Researcher: This site on a bacterial DUF2007 domain-containing protein mixes exposed arginines and acidic residues with a small hydrophobic patch. How does an antibody Fv accommodate both charges while covering the nonpolar surface?

The target sequence is: MSDQEAAVAELERVGFRVVRRTSALVFLVHPEYPGLLVRVGTVFVVAERDGVEQARQRLETLDVETLLGRAKEQRTEPME

The starting Fv is: VH: QVQLQQPGAELVKPGASVKLSCKASGYTFTDAFMHWVKQRPGHGLEWIGEIIVKKGNTNYNEKIQKKATLTADKSSSTAFMQLSSLTSEDSAVYYCAREFDLIPFDVWGAGTTVTVSS VL: DILLTQSPAILSVSPGERVSFSCRASQSIFHELHWYQQRTNGSPRLLIKYAKNLESGIPSRFSGSGSGTDFTLSINSVESEDIANYYCQQMFDYPFTFGSGTKLEIK

Modeller: All structures and binding outcomes here are computed predictions, with none measured. Numbering runs sequentially along each chain, without an antibody numbering scheme. In the starting model, heavy-chain loops surround target R58 and E60, light-chain aromatics cover target L25 and V43, and light-chain E32 pairs with target R39 and R56.

Researcher: The first trial is heavy-chain H35W+K55F. H35 grazes target R58, and K55 hydrogen-bonds to the backbone of target E60. What happens?

Modeller: Predicted affinity decreases sharply, and the antibody has no reliable placement. Phenylalanine cannot make that hydrogen bond and tryptophan may crowd its neighbours, but either could be responsible.

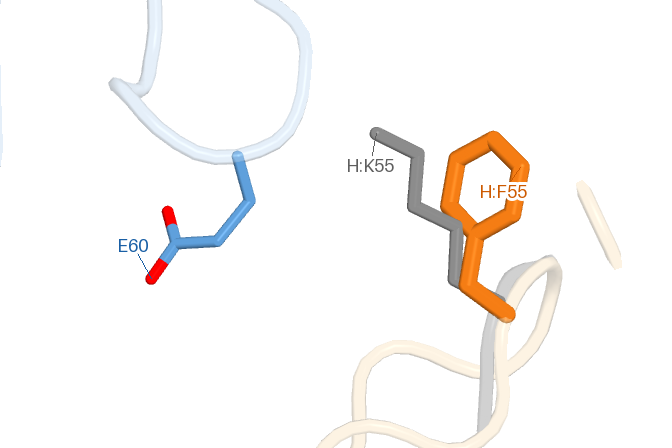
Heavy-chain K55F is overlaid on the earlier pose near target E60, with the old side chain gray, the new one orange and the target blue. Dashes in these pictures mark polar contacts in a single prediction; the text goes by what most predictions agree on, which may be fewer bonds.

Researcher: What about heavy-chain H35K+E99K? H35 lies at the edge of target R58, while E99 forms a salt bridge with it.

Modeller: This is a large predicted loss, again without a dependable pose. Replacing an arginine's acidic partner and adding two lysines nearby probably turns attraction into repulsion.

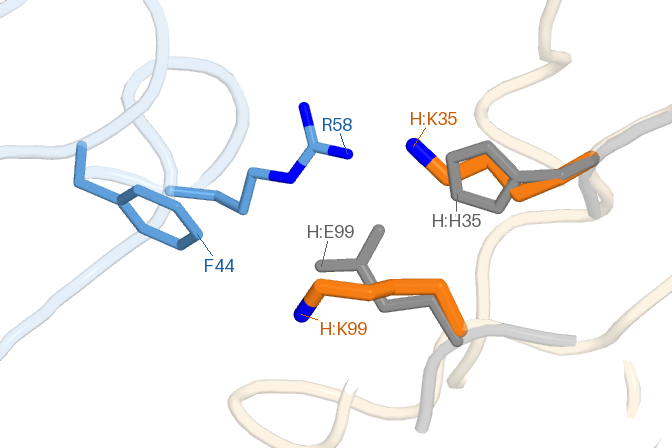
Heavy-chain H35K+E99K is overlaid on the earlier pose beside target F44 and R58.

Researcher: Next is heavy-chain L102G + light-chain Y94F. L102 rests against target F44 and R56; Y94 covers target V43 and hydrogen-bonds to R58 and E60.

Modeller: Predicted affinity is about unchanged, so the starting design remains the current lead. Glycine barely reaches R56, and phenylalanine keeps only the V43 packing. Light-chain H31 loses its hydrogen bonds, while heavy-chain D101 gains a salt bridge to target R70 and light-chain F92 reaches target A24. The lost contacts may be dispensable, or offset by these gains.

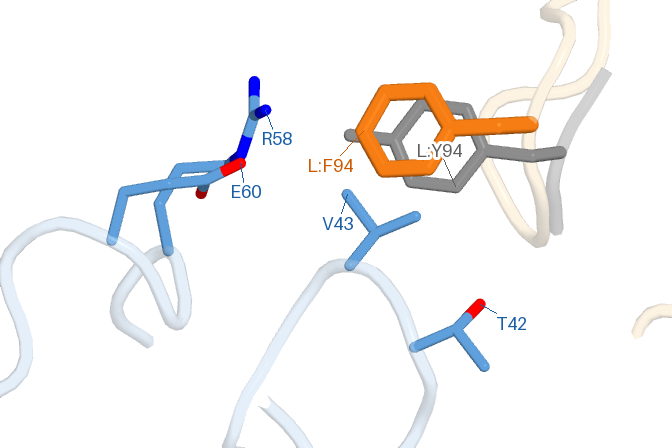
Light-chain Y94F is shown with target T42, V43, R58 and E60.

Researcher: And heavy-chain L102F + light-chain F30W? L102 contacts target F44 and R56, and F30 lies against target L25 and R39.

Modeller: The modelled interaction gets weaker. F102 adds target Q57 and R58 to its contacts, but W30 loses R39. Heavy-chain F33 also leaves target E60, and light-chain H31 loses its hydrogen bonds. The larger rings may disturb the surrounding fit.

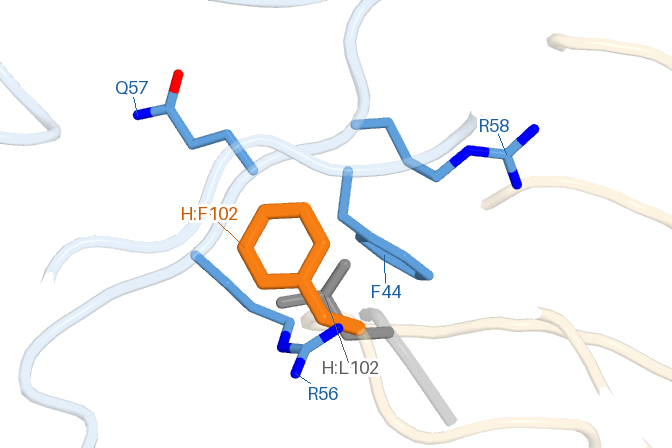
Heavy-chain L102F is shown with target F44, R56, Q57 and R58.

Researcher: Light-chain F92L+Y94E changes the ring on target L25 and the tyrosine touching target V43, R58 and E60. How does it fare?

Modeller: It is predicted to bind much more weakly. L92 only skims the surface, and E94 loses the tyrosine's contacts while placing negative charge near target E60. Lost packing and repulsion probably both contribute.

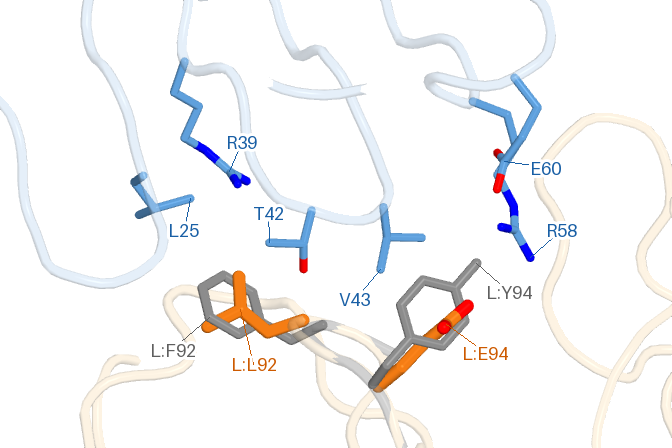
Light-chain F92L+Y94E appears with target L25, V43, R58 and E60.

Researcher: What of heavy-chain F33T + light-chain F92W? F33 lies across target R58, E60 and T61, and F92 covers target L25.

Modeller: Predicted binding stays about level, and neither substitution is kept. The antibody adopts a different pose, with T33 brushing target S23 and W92 against target R20 and F27. This therefore says little about what the original arrangement tolerates.

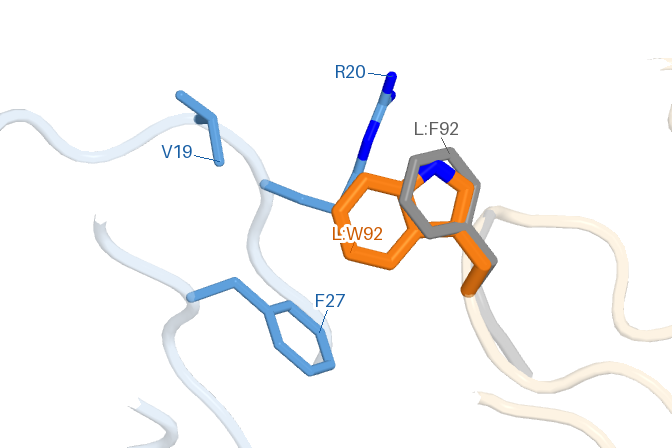
Light-chain F92W is shown near target V19, R20 and F27, with the old binder overlaid on the new pose.

Researcher: Heavy-chain D31K+G56L alters CDR-H1 and CDR-H2 positions that have no consistent target contact. What follows?

Modeller: Predicted affinity increases, and this becomes the current lead. Neither new residue touches the target steadily, so direct contacts do not explain the gain. Altered overall charge or loop shape is possible.

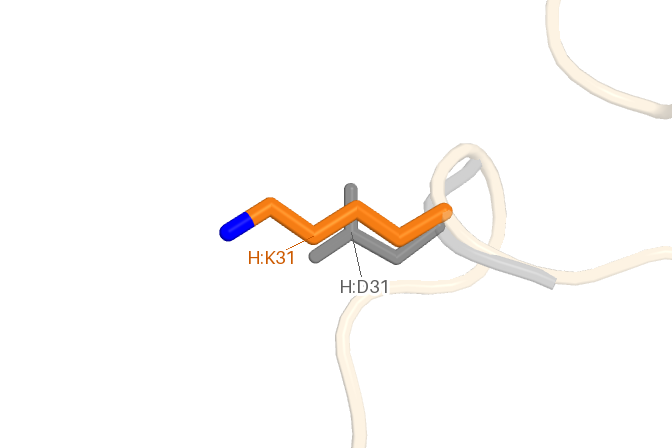
Heavy-chain D31K is shown with no target residue close enough to draw.

Researcher: On that background comes heavy-chain E99L+L102F. E99 pairs with target R58, and L102 meets target F44 and R56.

Modeller: The modelled interaction gets far weaker, and no trustworthy pose emerges. Both trials replacing E99 behave this way, suggesting that its salt bridge matters, although neither changes it alone.

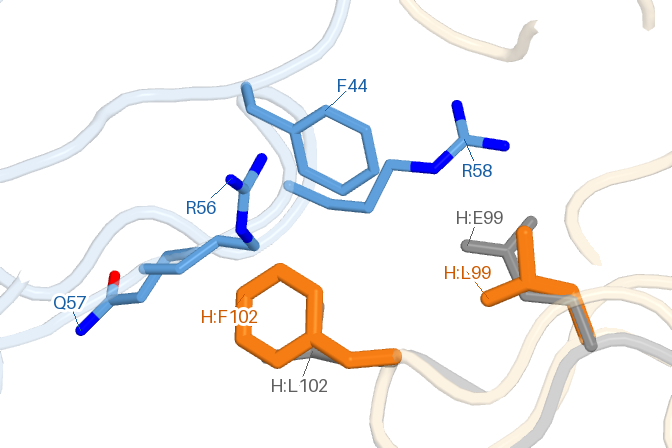
Heavy-chain E99L+L102F is overlaid on the earlier pose near target F44, R56, Q57 and R58.

Researcher: How about heavy-chain F33W + light-chain D93Q? In the current lead, F33 rests on target R58 and E60, and D93 hydrogen-bonds to target T42.

Modeller: A large predicted loss follows. W33 retains both contacts, whereas Q93 loses the hydrogen bond. Glutamine may be too long for that geometry, though tryptophan's bulk could also carry a cost.

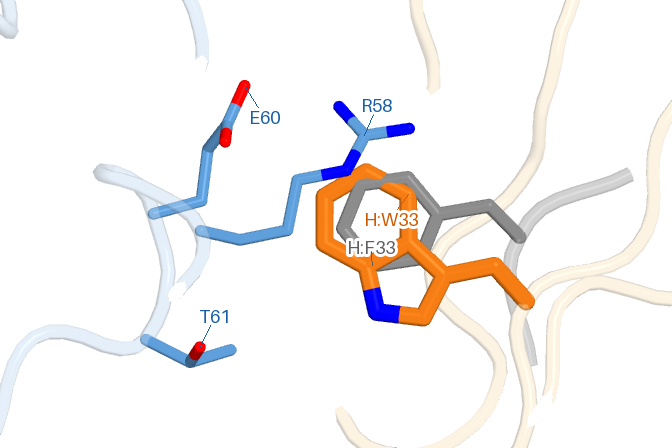
Heavy-chain F33W is shown with target R58, E60 and T61.

Researcher: Consider light-chain F92L+Y94W. F92 covers target L25, while Y94 now contacts target V43 and hydrogen-bonds to R58.

Modeller: This variant is predicted to bind more weakly. L92 again makes only glancing contacts. W94 keeps V43 and trades the R58 hydrogen bond for one to the backbone of target T42. The loss is milder than with F92L+Y94E, which suggests that a ring at 94 helps, although the backgrounds differ.

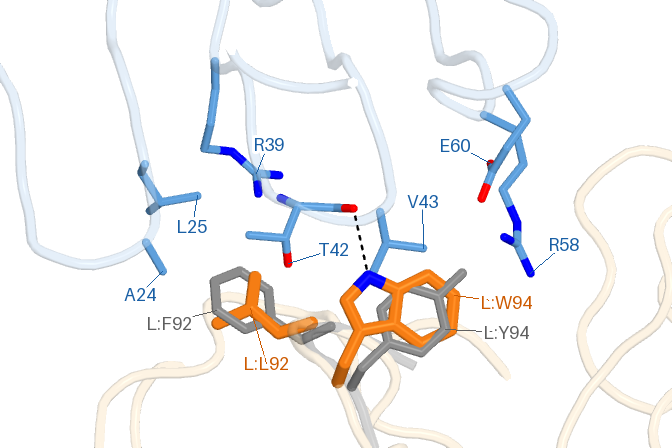
Light-chain F92L+Y94W appears with target L25, T42, V43 and R58.

Researcher: And heavy-chain E50Y + light-chain Y94S? E50 forms a salt bridge with target R58 but sits near the like-charged E60. Y94 touches target V43 and R58.

Modeller: Predicted affinity decreases greatly. Y50 lies against R58 and hydrogen-bonds to it and E60, and the light-chain F92 backbone gains a bond to target T42. S94, however, has no lasting contact. The new bonds apparently cannot replace the salt bridge and the ring at 94 together.

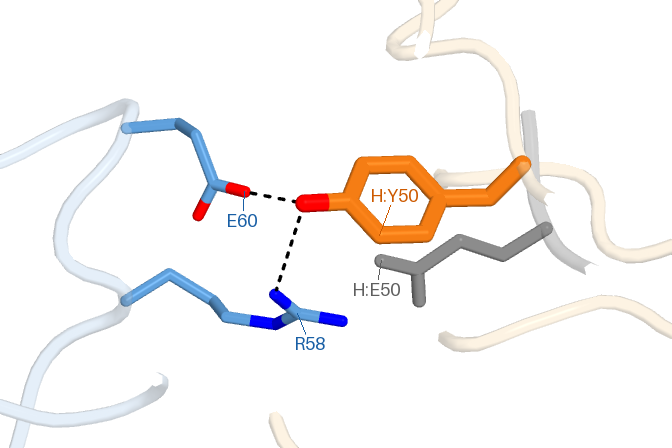
Heavy-chain E50Y is shown with target R58 and E60.

Researcher: Next is heavy-chain N57Y + light-chain F92W. N57 scarcely reaches target E60, and F92 sits on target L25.

Modeller: The result is a predicted loss. Y57 finds no steady partner, while W92 still covers L25. These small contact changes offer no clear explanation.

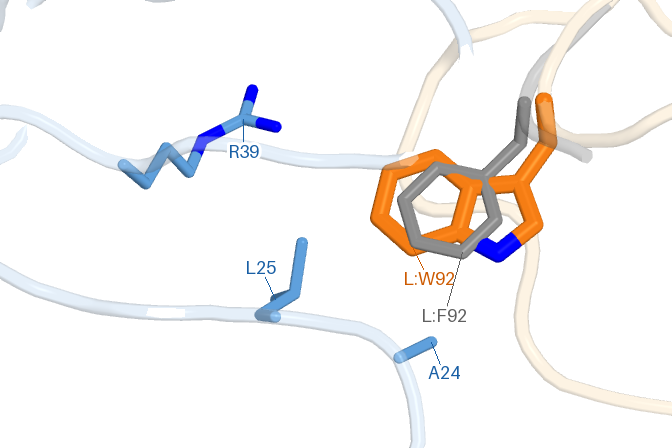
Light-chain F92W is shown with target A24, L25 and R39.

Researcher: What does heavy-chain K55R + light-chain Y50N do? K55 bonds to the backbone of target E60, and Y50 leans on target R56.

Modeller: The modelled interaction becomes much weaker. Each new residue only grazes the old partner. Arginine preserves the charge but perhaps not the geometry of lysine's hydrogen bond, and asparagine lacks the broad face that tyrosine offers R56.

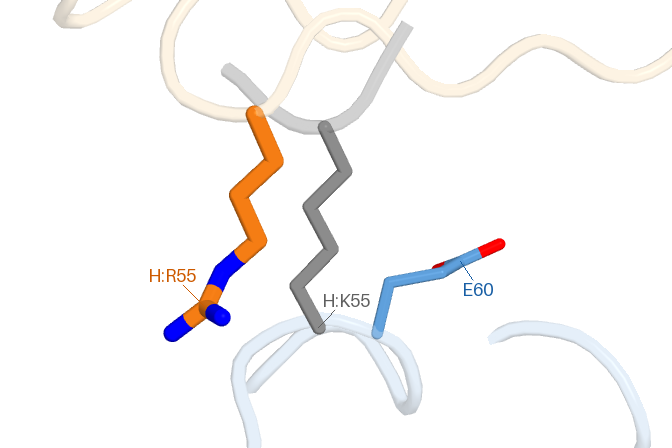
Heavy-chain K55R is shown with target E60.

Researcher: Take heavy-chain F33Y+N57K. F33 lies against target R58 and E60, and N57 just brushes E60.

Modeller: This design is predicted to bind more tightly and becomes the current lead. Y33 keeps the R58 packing and hydrogen-bonds to E60, while K57 forms a salt bridge with D3 on a target helix. Each gives an acidic residue a suitable partner, so either or both could explain the gain.

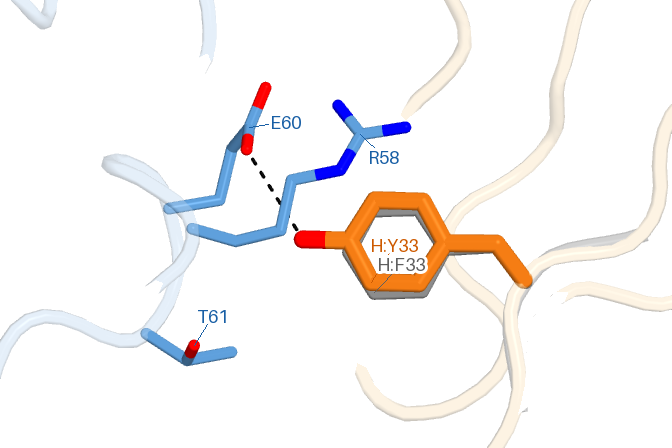
Heavy-chain F33Y is shown with target R58, E60 and T61.

Researcher: From there, what about heavy-chain L102I + light-chain Y50A? Both old residues contact target R56, and L102 also meets target F44.

Modeller: Predicted affinity decreases. I102 keeps both contacts, but A50 no longer reaches the target. Losing tyrosine's cover over R56 seems the likelier cause, consistent with the trial containing light-chain Y50N.

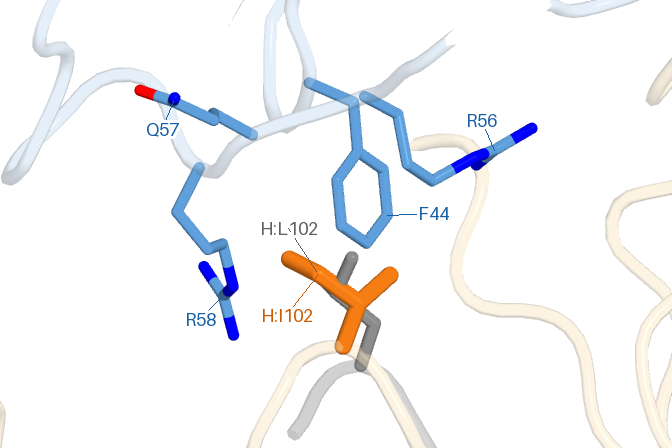
Heavy-chain L102I is shown with target F44, R56, Q57 and R58.

Researcher: And light-chain D93N+Y94T? D93 hydrogen-bonds to target T42, and Y94 engages target V43 and R58.

Modeller: The predicted loss is large. N93 keeps the hydrogen bond and rests against T42, but T94 hardly reaches T42 or V43. The missing ring is the likely cause, though removing the charge at 93 may contribute.

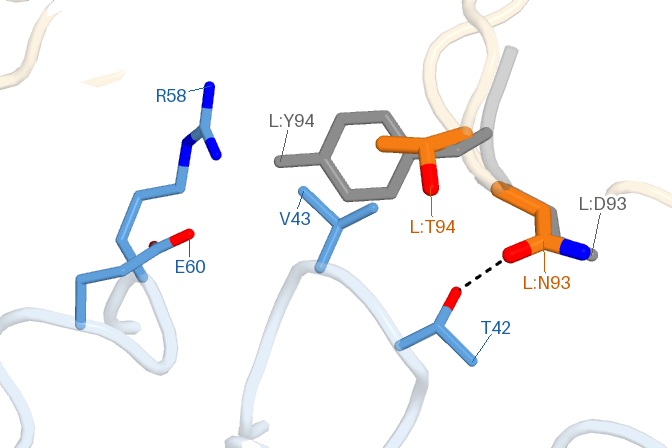
Light-chain D93N+Y94T appears with target T42, V43, R58 and E60.

Researcher: Which design comes out best overall?

Modeller: The one carrying heavy-chain D31K+F33Y+G56L+N57K, with the light chain unchanged. It is predicted to bind more tightly than the start, and its interface is modelled with confidence.

Its sequence is: VH: QVQLQQPGAELVKPGASVKLSCKASGYTFTKAYMHWVKQRPGHGLEWIGEIIVKKLKTNYNEKIQKKATLTADKSSSTAFMQLSSLTSEDSAVYYCAREFDLIPFDVWGAGTTVTVSS VL: DILLTQSPAILSVSPGERVSFSCRASQSIFHELHWYQQRTNGSPRLLIKYAKNLESGIPSRFSGSGSGTDFTLSINSVESEDIANYYCQQMFDYPFTFGSGTKLEIK

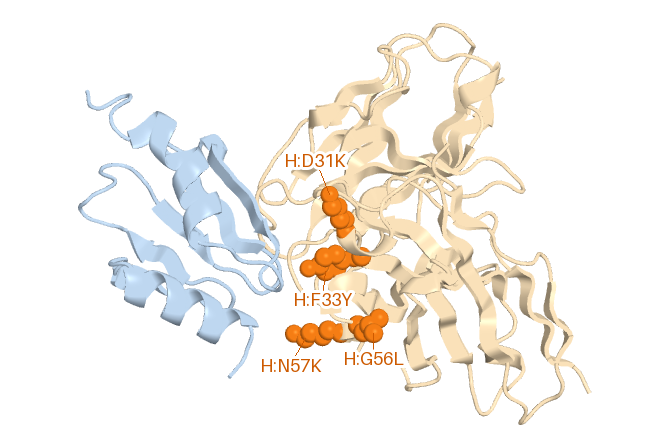
The whole final complex shows the target in pale blue and the binder in pale orange, with side chains that differ from the start as orange spheres.

Researcher: What does this target want from a binder?

Modeller: Substitutions come in pairs here, so individual preferences are inferences. The predictions favor giving the target's arginines both acidic partners and aromatic cover. Heavy-chain E50, E99 and Y33 do this for target R58, while light-chain E32, F30 and Y50 serve target R39 and R56. For the target's acids, they favor hydrogen-bond donors and positive charge: heavy-chain Y33 and N59 at E60, K55 at its backbone, and K57 at D3. Heavy-chain K31 and L56 are favored together despite lacking steady contacts.

Over target L25 and V43, the predictions favor light-chain phenylalanine at 92 and tyrosine, or possibly phenylalanine, at 94, with a short hydrogen-bonding residue at 93 for target T42. They argue against removing the acids around target R58, putting a small or acidic residue at light-chain 94, or shrinking light-chain Y50. Bulk alone is a poor guide, since no trial introducing tryptophan gives a predicted gain.